# Reading the Surface of an Archaeal Adenosylmethionine Decarboxylase with a Nanobody

An arginine stood out at this site, set on a helix among other basic residues and near exposed nonpolar side chains. The target was adenosylmethionine decarboxylase from a Nanoarchaeota archaeon, and the binder was a nanobody. All structures and binding effects here were computed, and experiments would be needed to confirm them.

Target sequence: MKVSKIDGQGNHLLLECYDGNFDSLNDENLIKNFLEILPSKLKLNKISEAQVVGYNKEELESGISGMIMMAESHISIHTYPKKNFAVADVFSCKEFNVEECLRILKNRFGFKKINKKLIVREYERD

Starting nanobody: QVQLQESGGGLVQSGGSLRLSCAASRNILYLDAIGWYRQAPGNQRELVASIIPNGDIKYVDSVKGRFTISRDIAENTVYLQMNSLNPEDTAVYYCKGTDTFGSDTYDYWGKGTQVTVSS

Predicted complex (target, then binder):
């Protein structure tokens, strides 16, 4: 039997991270290290180096953005150090340990509260 | 893997001070935690002090106010400043690094350095 549509599933973890450490959220090297290590800690395989870019805007909106690619997957983070806040996304076609992801975020950045939402993508099948 | 090497142990009089160093073979921010444990004869190893990447520090109650953990990230080194030493602090002091990978925990230990506090 031949499948006529792409068959797959994906998990998209959406995170709002509060009350983090200013110095950690404002450190491009620490953020690059976080993105480089998180895939292996979640048993996922990166296919690129992490890309990290500082974003300067006056007032409270300055921060750092970073992303790393995995096969058909990605991790991203955007920090707002003066707000002690970050948003992060983990999308993967493989299952991954959500609680481990939260533990690593708290360990690296000191967040006191993380709101999470997990969205499951499923493709239609014939 | 990480290799850890302690130095700075020795014999000191009660009330004295010592500073221990732990040199790591790679960037200590890649570890989930790094710190100091000690083991006196006949006892289990106990936590003395630890630090995690975000800078949070823990101490066992018996050393609070007397011991200070610190680090030099650029030199991959963790320190334990031990002040107001008493004979109860006599032990082998170990540097320990911890890394977690999924549900698995990996511990890295140094060889230990003897601290002896005489009365």
């Amino acid at each position: 039997m031949k499948v006529s549509k792409i068959d797959g599933q994906g998990n998209h973890l959406l995170l709002e991270c509060y009350d983090g450490n200013f110095d950690s959220l404002n450190d491009e090297n620490l953020i690059k290290n976080f993105l480089e290590i998180l895939p292996s800690k979640l048993k996922l395989n990166k296919i690129s180096e992490a890309q990290v870019v500082g974003y300067n805007k006056e007032e409270l909106e300055s921060g750092i953005s970073g992303m790393i690619m995995m096969a058909e997957s990605h991790i991203s983070i955007h920090t707002y150090p003066k707000k002690n806040f970050a948003v992060a996304d983990v999308f993967s076609c493989k299952e991954f340990n959500v609680e481990e992801c939260l533990r690593i975020l708290k360990n690296r950045f000191g967040f006191k509260k993380i709101n999470k939402k997990l969205i499951v993508r499923e493709y239609e099948r014939d | 893997q990480v290799q850890l090497q302690e130095s700075g142990g020795g014999l000191v009089q009660s009330g004295g001070s010592l500073r221990l160093s732990c040199a790591a073979s790679r960037n200590i921010l890649y570890l989930d935690a790094i710190g100091w444990y000690r083991q006196a004869p006949g006892n289990q190893r106990e936590l003395v002090a630890s630090i995690i990447p975000n800078g949070d520090i823990k101490y066992v109650d018996s050393v609070k106010g007397r011991f200070t953990i610190s680090r030099d990230i650029a030199e991959n080194t963790v320190y334990l400043q031990m002040n107001s030493l008493n004979p109860e602090d006599t032990a082998v002091y170990y540097c320990k690094g911890t890394d977690t990978f999924g549900s698995d925990t990996y511990d890295y230990w140094g060889k230990g350095t003897q601290v002896t506090v005489s009365s």

Numbering runs sequentially along each chain, without an antibody scheme. The arginine was target R108, which the starting binder reached with D32 in CDR1 and with P53 and N54 in CDR2. In CDR3, binder D99 formed a salt bridge with target K41. Each step mutated the current lead, the best design up to that point.

## 1. Position 101

With F to V at position 101, the target was predicted to find the binder an essentially unchanged partner. The CDR3 phenylalanine had rested against target S40, whereas valine only grazed K41 and K43, and binder Y30 lost touch with target N33. The ring appeared dispensable, and the starting design remained the lead.

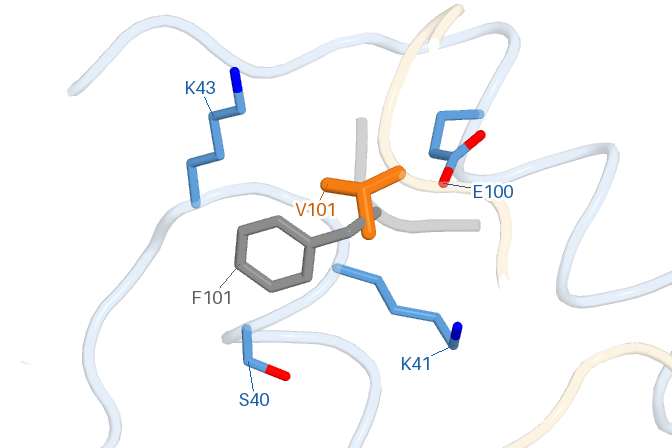
F to V at position 101 near target S40, K41, K43 and E100, with the old side chain gray, the new one orange and target residues blue. Dashes in these pictures mark polar contacts in a single prediction; some don't hold up in repeat predictions, and the text doesn't count them.

## 2. Position 53

The model suggested that P to H at position 53 left affinity far lower than before. Proline had nestled against target N107 and R108, but the histidine variant could not be placed reliably. A compact, rigid ring probably suited this spot better than a larger, polar one.

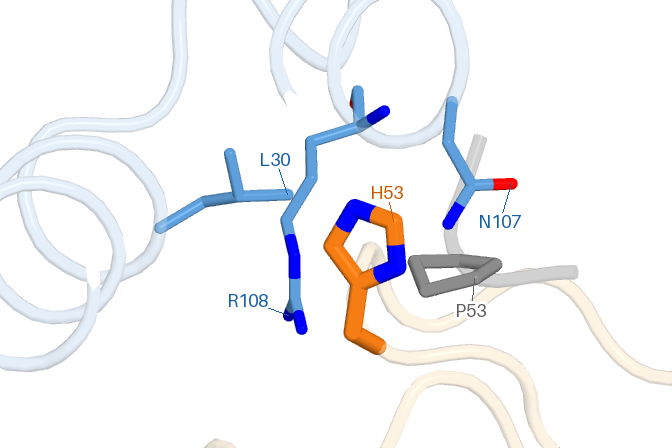
P to H at position 53, with target L30, N107 and R108.

## 3. Position 54

Carrying N to Y at position 54, the binder was severely impaired in predicted binding. Asparagine had hydrogen-bonded to the backbone of target K106 and N107 while lying against N107, R108 and F109. No dependable binding geometry emerged with tyrosine, which presumably could not reproduce the small amide's bonds to the end of the helix.

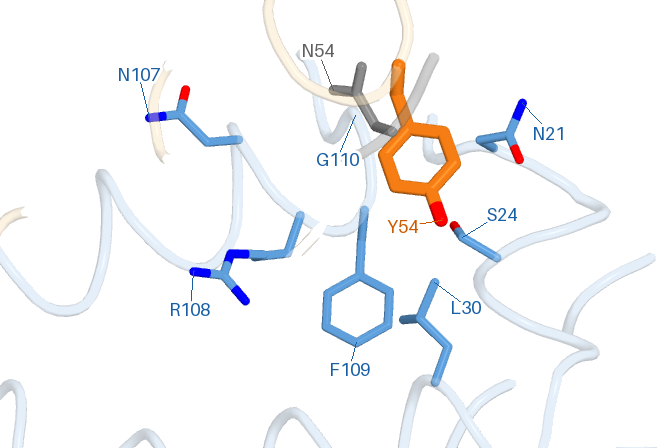
N to Y at position 54, with target N21, S24, L30 and N107 through G110.

## 4. Positions 31 and 54

Our calculations indicated that L to P at position 31, together with N to L at position 54, strongly disfavored complex formation. Binder L31 had only brushed target R108, and the variant's placement was uncertain. Leucine resembles asparagine in size but lacks its hydrogen-bonding amide, while proline may have distorted CDR1. Either mutation could have been responsible.

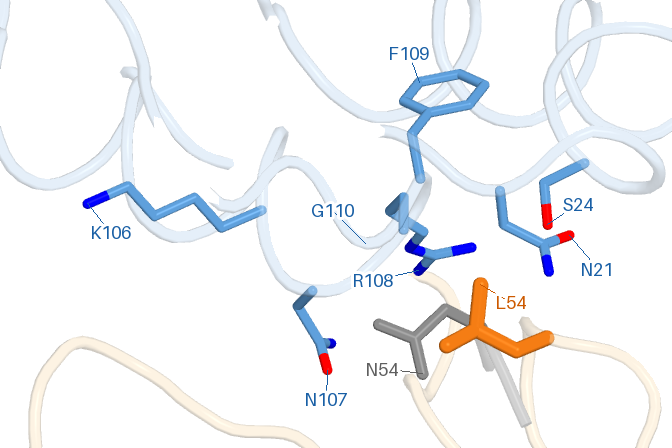
N to L at position 54, with target N21, S24 and K106 through G110.

## 5. Positions 29 and 101

In the variant with L to Y at position 29 and F to W at position 101, the computed bond with the target was stronger than in the current lead. Binder L29 had scarcely reached target N33 and R108. Tyrosine lay across target N29, L30 and N33, hydrogen-bonded to D27, and made a backbone hydrogen bond with R108. A ring tipped with a hydroxyl plausibly suited this mixed polar and nonpolar surface.

Binder W101 added contact with target K41, and new backbone hydrogen bonds linked binder T100 to target R103 and binder G102 to target E100. The credit could not be divided, and both mutations were carried forward.

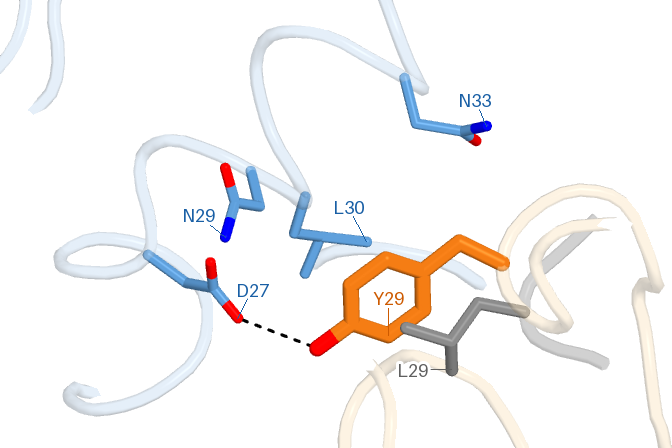
L to Y at position 29, with target D27, N29, L30 and N33.

## 6. Positions 29 and 100

Given Y to L at position 29 and T to W at position 100, the binder was expected to be a much looser partner. Leucine kept the backbone bond with target R108 but lost the tyrosine's other contacts. Tryptophan still lay against target R103 and retained the backbone bond to K41, though not the one to R103. These combined losses may have loosened both loops.

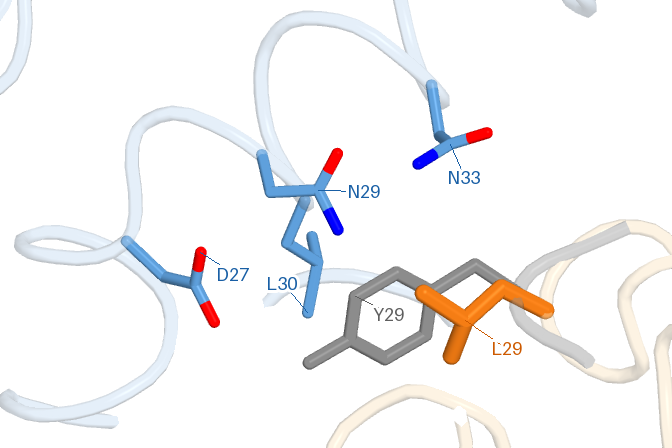
Y to L at position 29, with target D27, N29, L30 and N33.

## 7. Positions 29 and 100

The model suggested that Y to L at position 29 with T to I at position 100 left affinity about where it was. This time leucine stayed against target L30 and N33, and isoleucine, branched like threonine, preserved the backbone bonds to K41 and R103. The tyrosine's bond to target D27 thus seemed nonessential in this setting, and the difference from step 6 traced to position 100. The lead was retained.

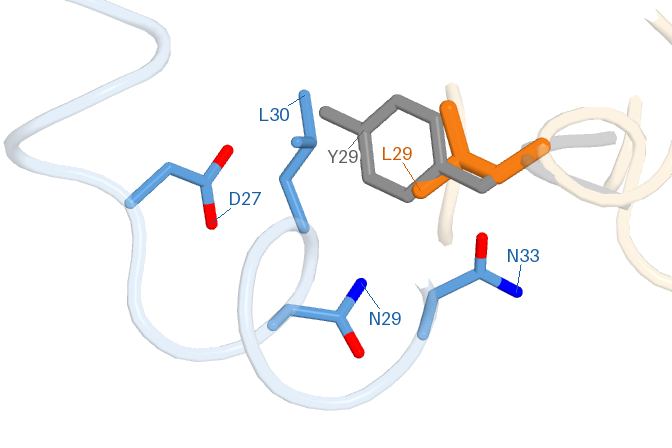
Y to L at position 29, shown beside target D27, N29, L30 and N33.

## 8. Positions 54 and 100

Carrying N to D at position 54 and T to D at position 100, the binder was greatly impaired in modelled binding. In the lead, binder N54 also reached target N21, S24 and G110, and T100 lay against target R103. The variant found no convincing position. Aspartate lacks the amide's hydrogen-bond donor and may be repelled by backbone carbonyls, although the mutation at 100 could also have contributed.

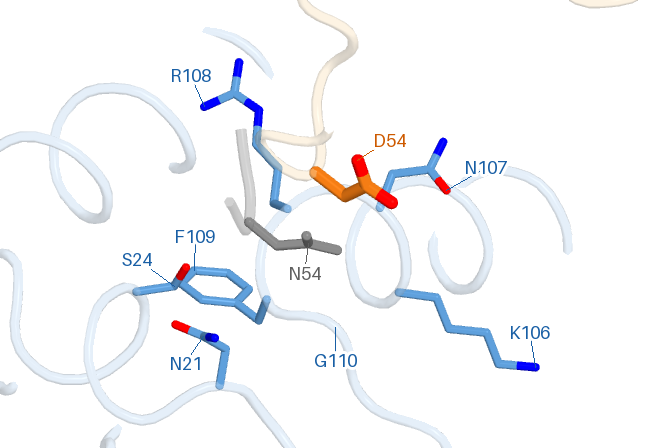
N to D at position 54, with target N21, S24 and K106 through G110.

## 9. Position 32

Our calculations indicated that D to Y at position 32 heavily disfavored complex formation. Aspartate had formed salt bridges with target K41, R103 and R108, plus a backbone hydrogen bond with N107. Tyrosine kept no stable contact, and the binder docked differently. The negative charge probably anchored the nanobody within this basic cluster.

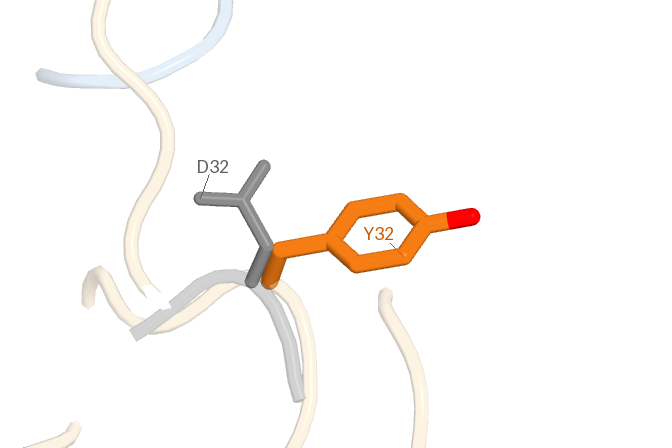
D to Y at position 32, with the earlier binder laid onto the new pose and no target residue near enough to draw.

## 10. Positions 30 and 53

In the variant with Y to L at position 30 and P to N at position 53, the predicted bond was far weaker than in the current lead. Binder Y30 had leaned on target I37, and P53 on N107 and R108. The resulting complex was too uncertain to interpret. The loss echoed the earlier proline replacement, but could not be assigned to either position.

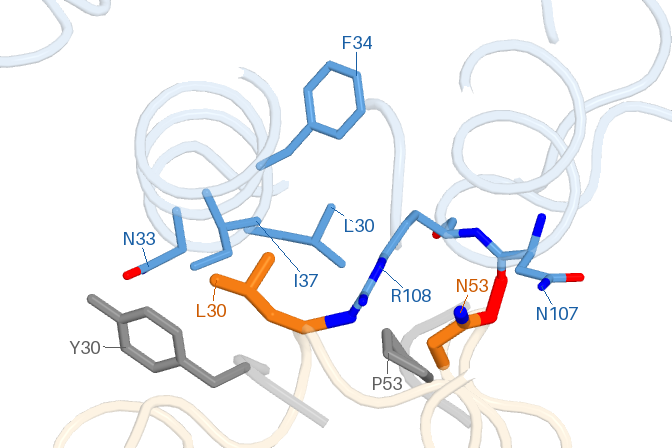
Y to L at position 30 and P to N at position 53, with target L30, N33, F34, I37, N107 and R108.

## 11. Positions 30 and 102

With Y to L at position 30 and G to N at position 102, the target was predicted to find the binder a far looser partner. Binder Y30 had contacted target I37, and the G102 backbone had bonded to target E100. No trustworthy arrangement replaced these contacts. Glycine may have permitted a close backbone approach, although the leucine was an equally possible cause.

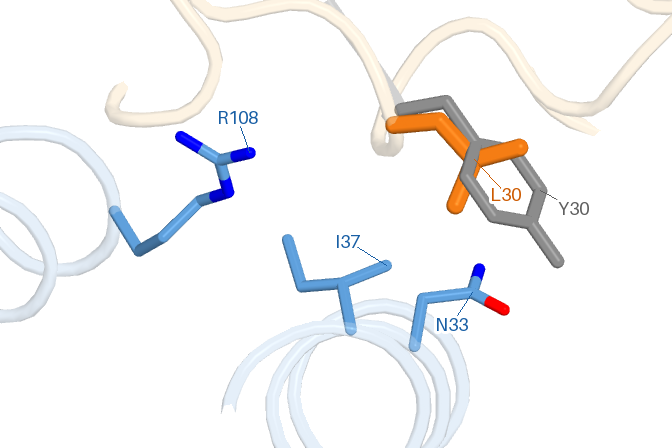
Y to L at position 30, with target N33, I37 and R108.

## 12. Positions 32 and 102

The model suggested that D to L at position 32 with G to F at position 102 left affinity much lower than before. The pair removed the charge facing target K41, R103 and R108 and added bulk where the binder backbone had met target E100. The variant could not be docked with confidence, and either change might have sufficed.

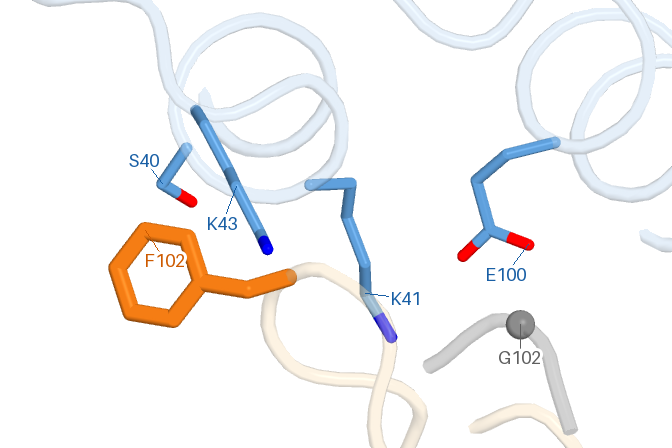
G to F at position 102, with the variant laid onto the earlier pose near target S40, K41, K43 and E100.

## 13. Positions 29 and 32

Carrying Y to N at position 29 and D to S at position 32, the binder was sharply impaired in predicted binding. Asparagine held none of the tyrosine's contacts, serine merely skimmed target R108, and the binding orientation changed. A small neutral side chain apparently did not replace the salt bridges, though losing the ring may also have mattered.

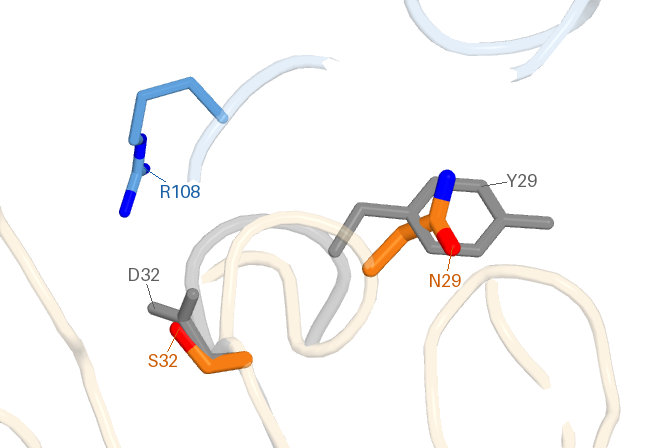
Y to N at position 29 and D to S at position 32 near target R108, with the earlier binder laid onto the new pose.

## 14. Position 101

Our calculations indicated that W to V at position 101 favored complex formation. Tryptophan had pressed against target S40 and K41, whereas valine made only glancing contact with them and E100. Elsewhere, binder N27 gained a hydrogen bond to target N29. The local contacts did not explain the gain, but as in step 1, a ring seemed unnecessary. This variant became the lead.

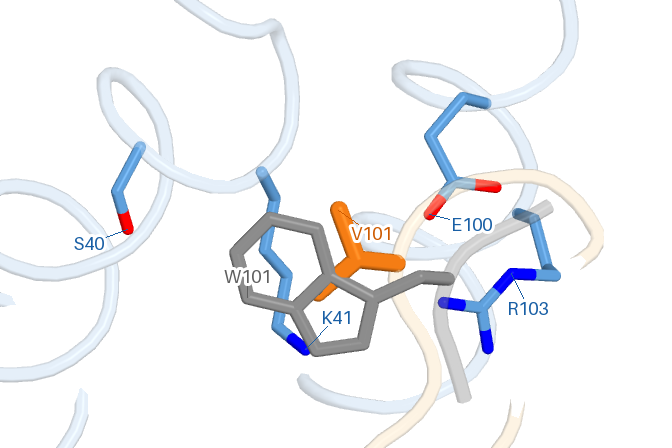
W to V at position 101, with target S40, K41, E100 and R103.

## 15. Position 30

In the variant with Y to D at position 30, the computed bond was about as strong as in the current lead. Contact with target I37 gave way to a hydrogen bond with N33, while binder N27 lost its bond to target N29. The gain and losses seemed to balance, and the lead stayed unchanged.

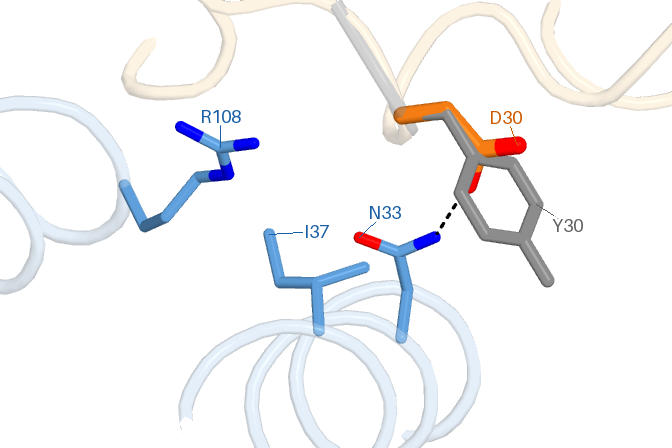
Y to D at position 30, with target N33, I37 and R108.

## 16. Positions 30 and 100

Given Y to D at position 30 and T to W at position 100, the binder was expected to be a tighter partner. Binder D30 again traded target I37 for a bond to N33. Tryptophan lost threonine's backbone bond to target R103 but kept the one to K41 and spread across R103 and N107. New backbone bonds joined binder G102 to target R103 and binder S103 to target E100, although binder D32 lost its salt bridge to R103.

Since D30 alone had been neutral, the gain pointed to tryptophan in this background, perhaps through its broad face lying along the arginine. Its different showing in step 6 suggested a dependence on residues elsewhere. Both mutations were kept.

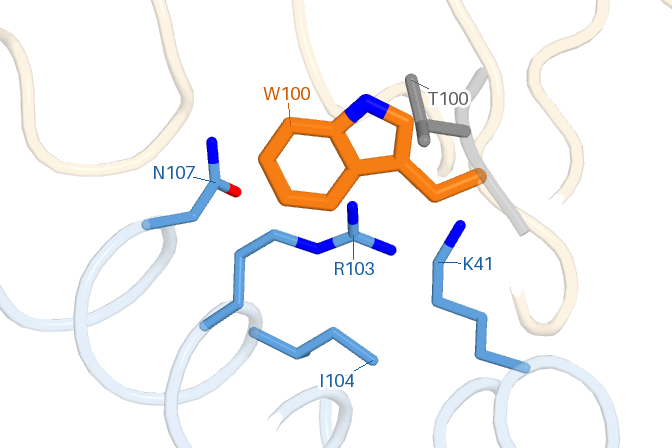
T to W at position 100, with target K41, R103, I104 and N107.

## What the target wanted

The design from step 16 was the best overall, carrying Y29, D30, W100 and V101. It had a confidently modelled interface and was predicted to bind far better than the starting nanobody.

Final sequence: QVQLQESGGGLVQSGGSLRLSCAASRNIYDLDAIGWYRQAPGNQRELVASIIPNGDIKYVDSVKGRFTISRDIAENTVYLQMNSLNPEDTAVYYCKGTDWVGSDTYDYWGKGTQVTVSS

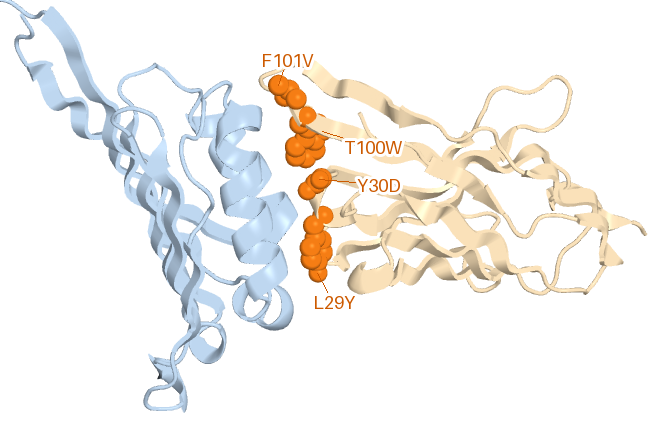
The final complex, with the target pale blue, the binder pale orange and side chains that differ from the start as orange spheres.

The predictions favored a core of binder D32 paired with target K41 and R108, compact P53 against N107 and R108, and the N54 amide bonded to the target backbone. Binder D99, never mutated, also paired with target K41.

Around that core, they favored tyrosine at binder position 29 over target L30 and N33, though leucine was tolerated alongside I100. They accepted tyrosine or aspartate at 30, preferred valine to tryptophan at 101, and rewarded tryptophan at 100 in the company of Y29, D30 and V101.

They argued against removing the charge at binder position 32, replacing P53 or N54, or combining L29 with W100. Leucine at 30 and side chains at 102 also looked risky, although these were tested only alongside other mutations.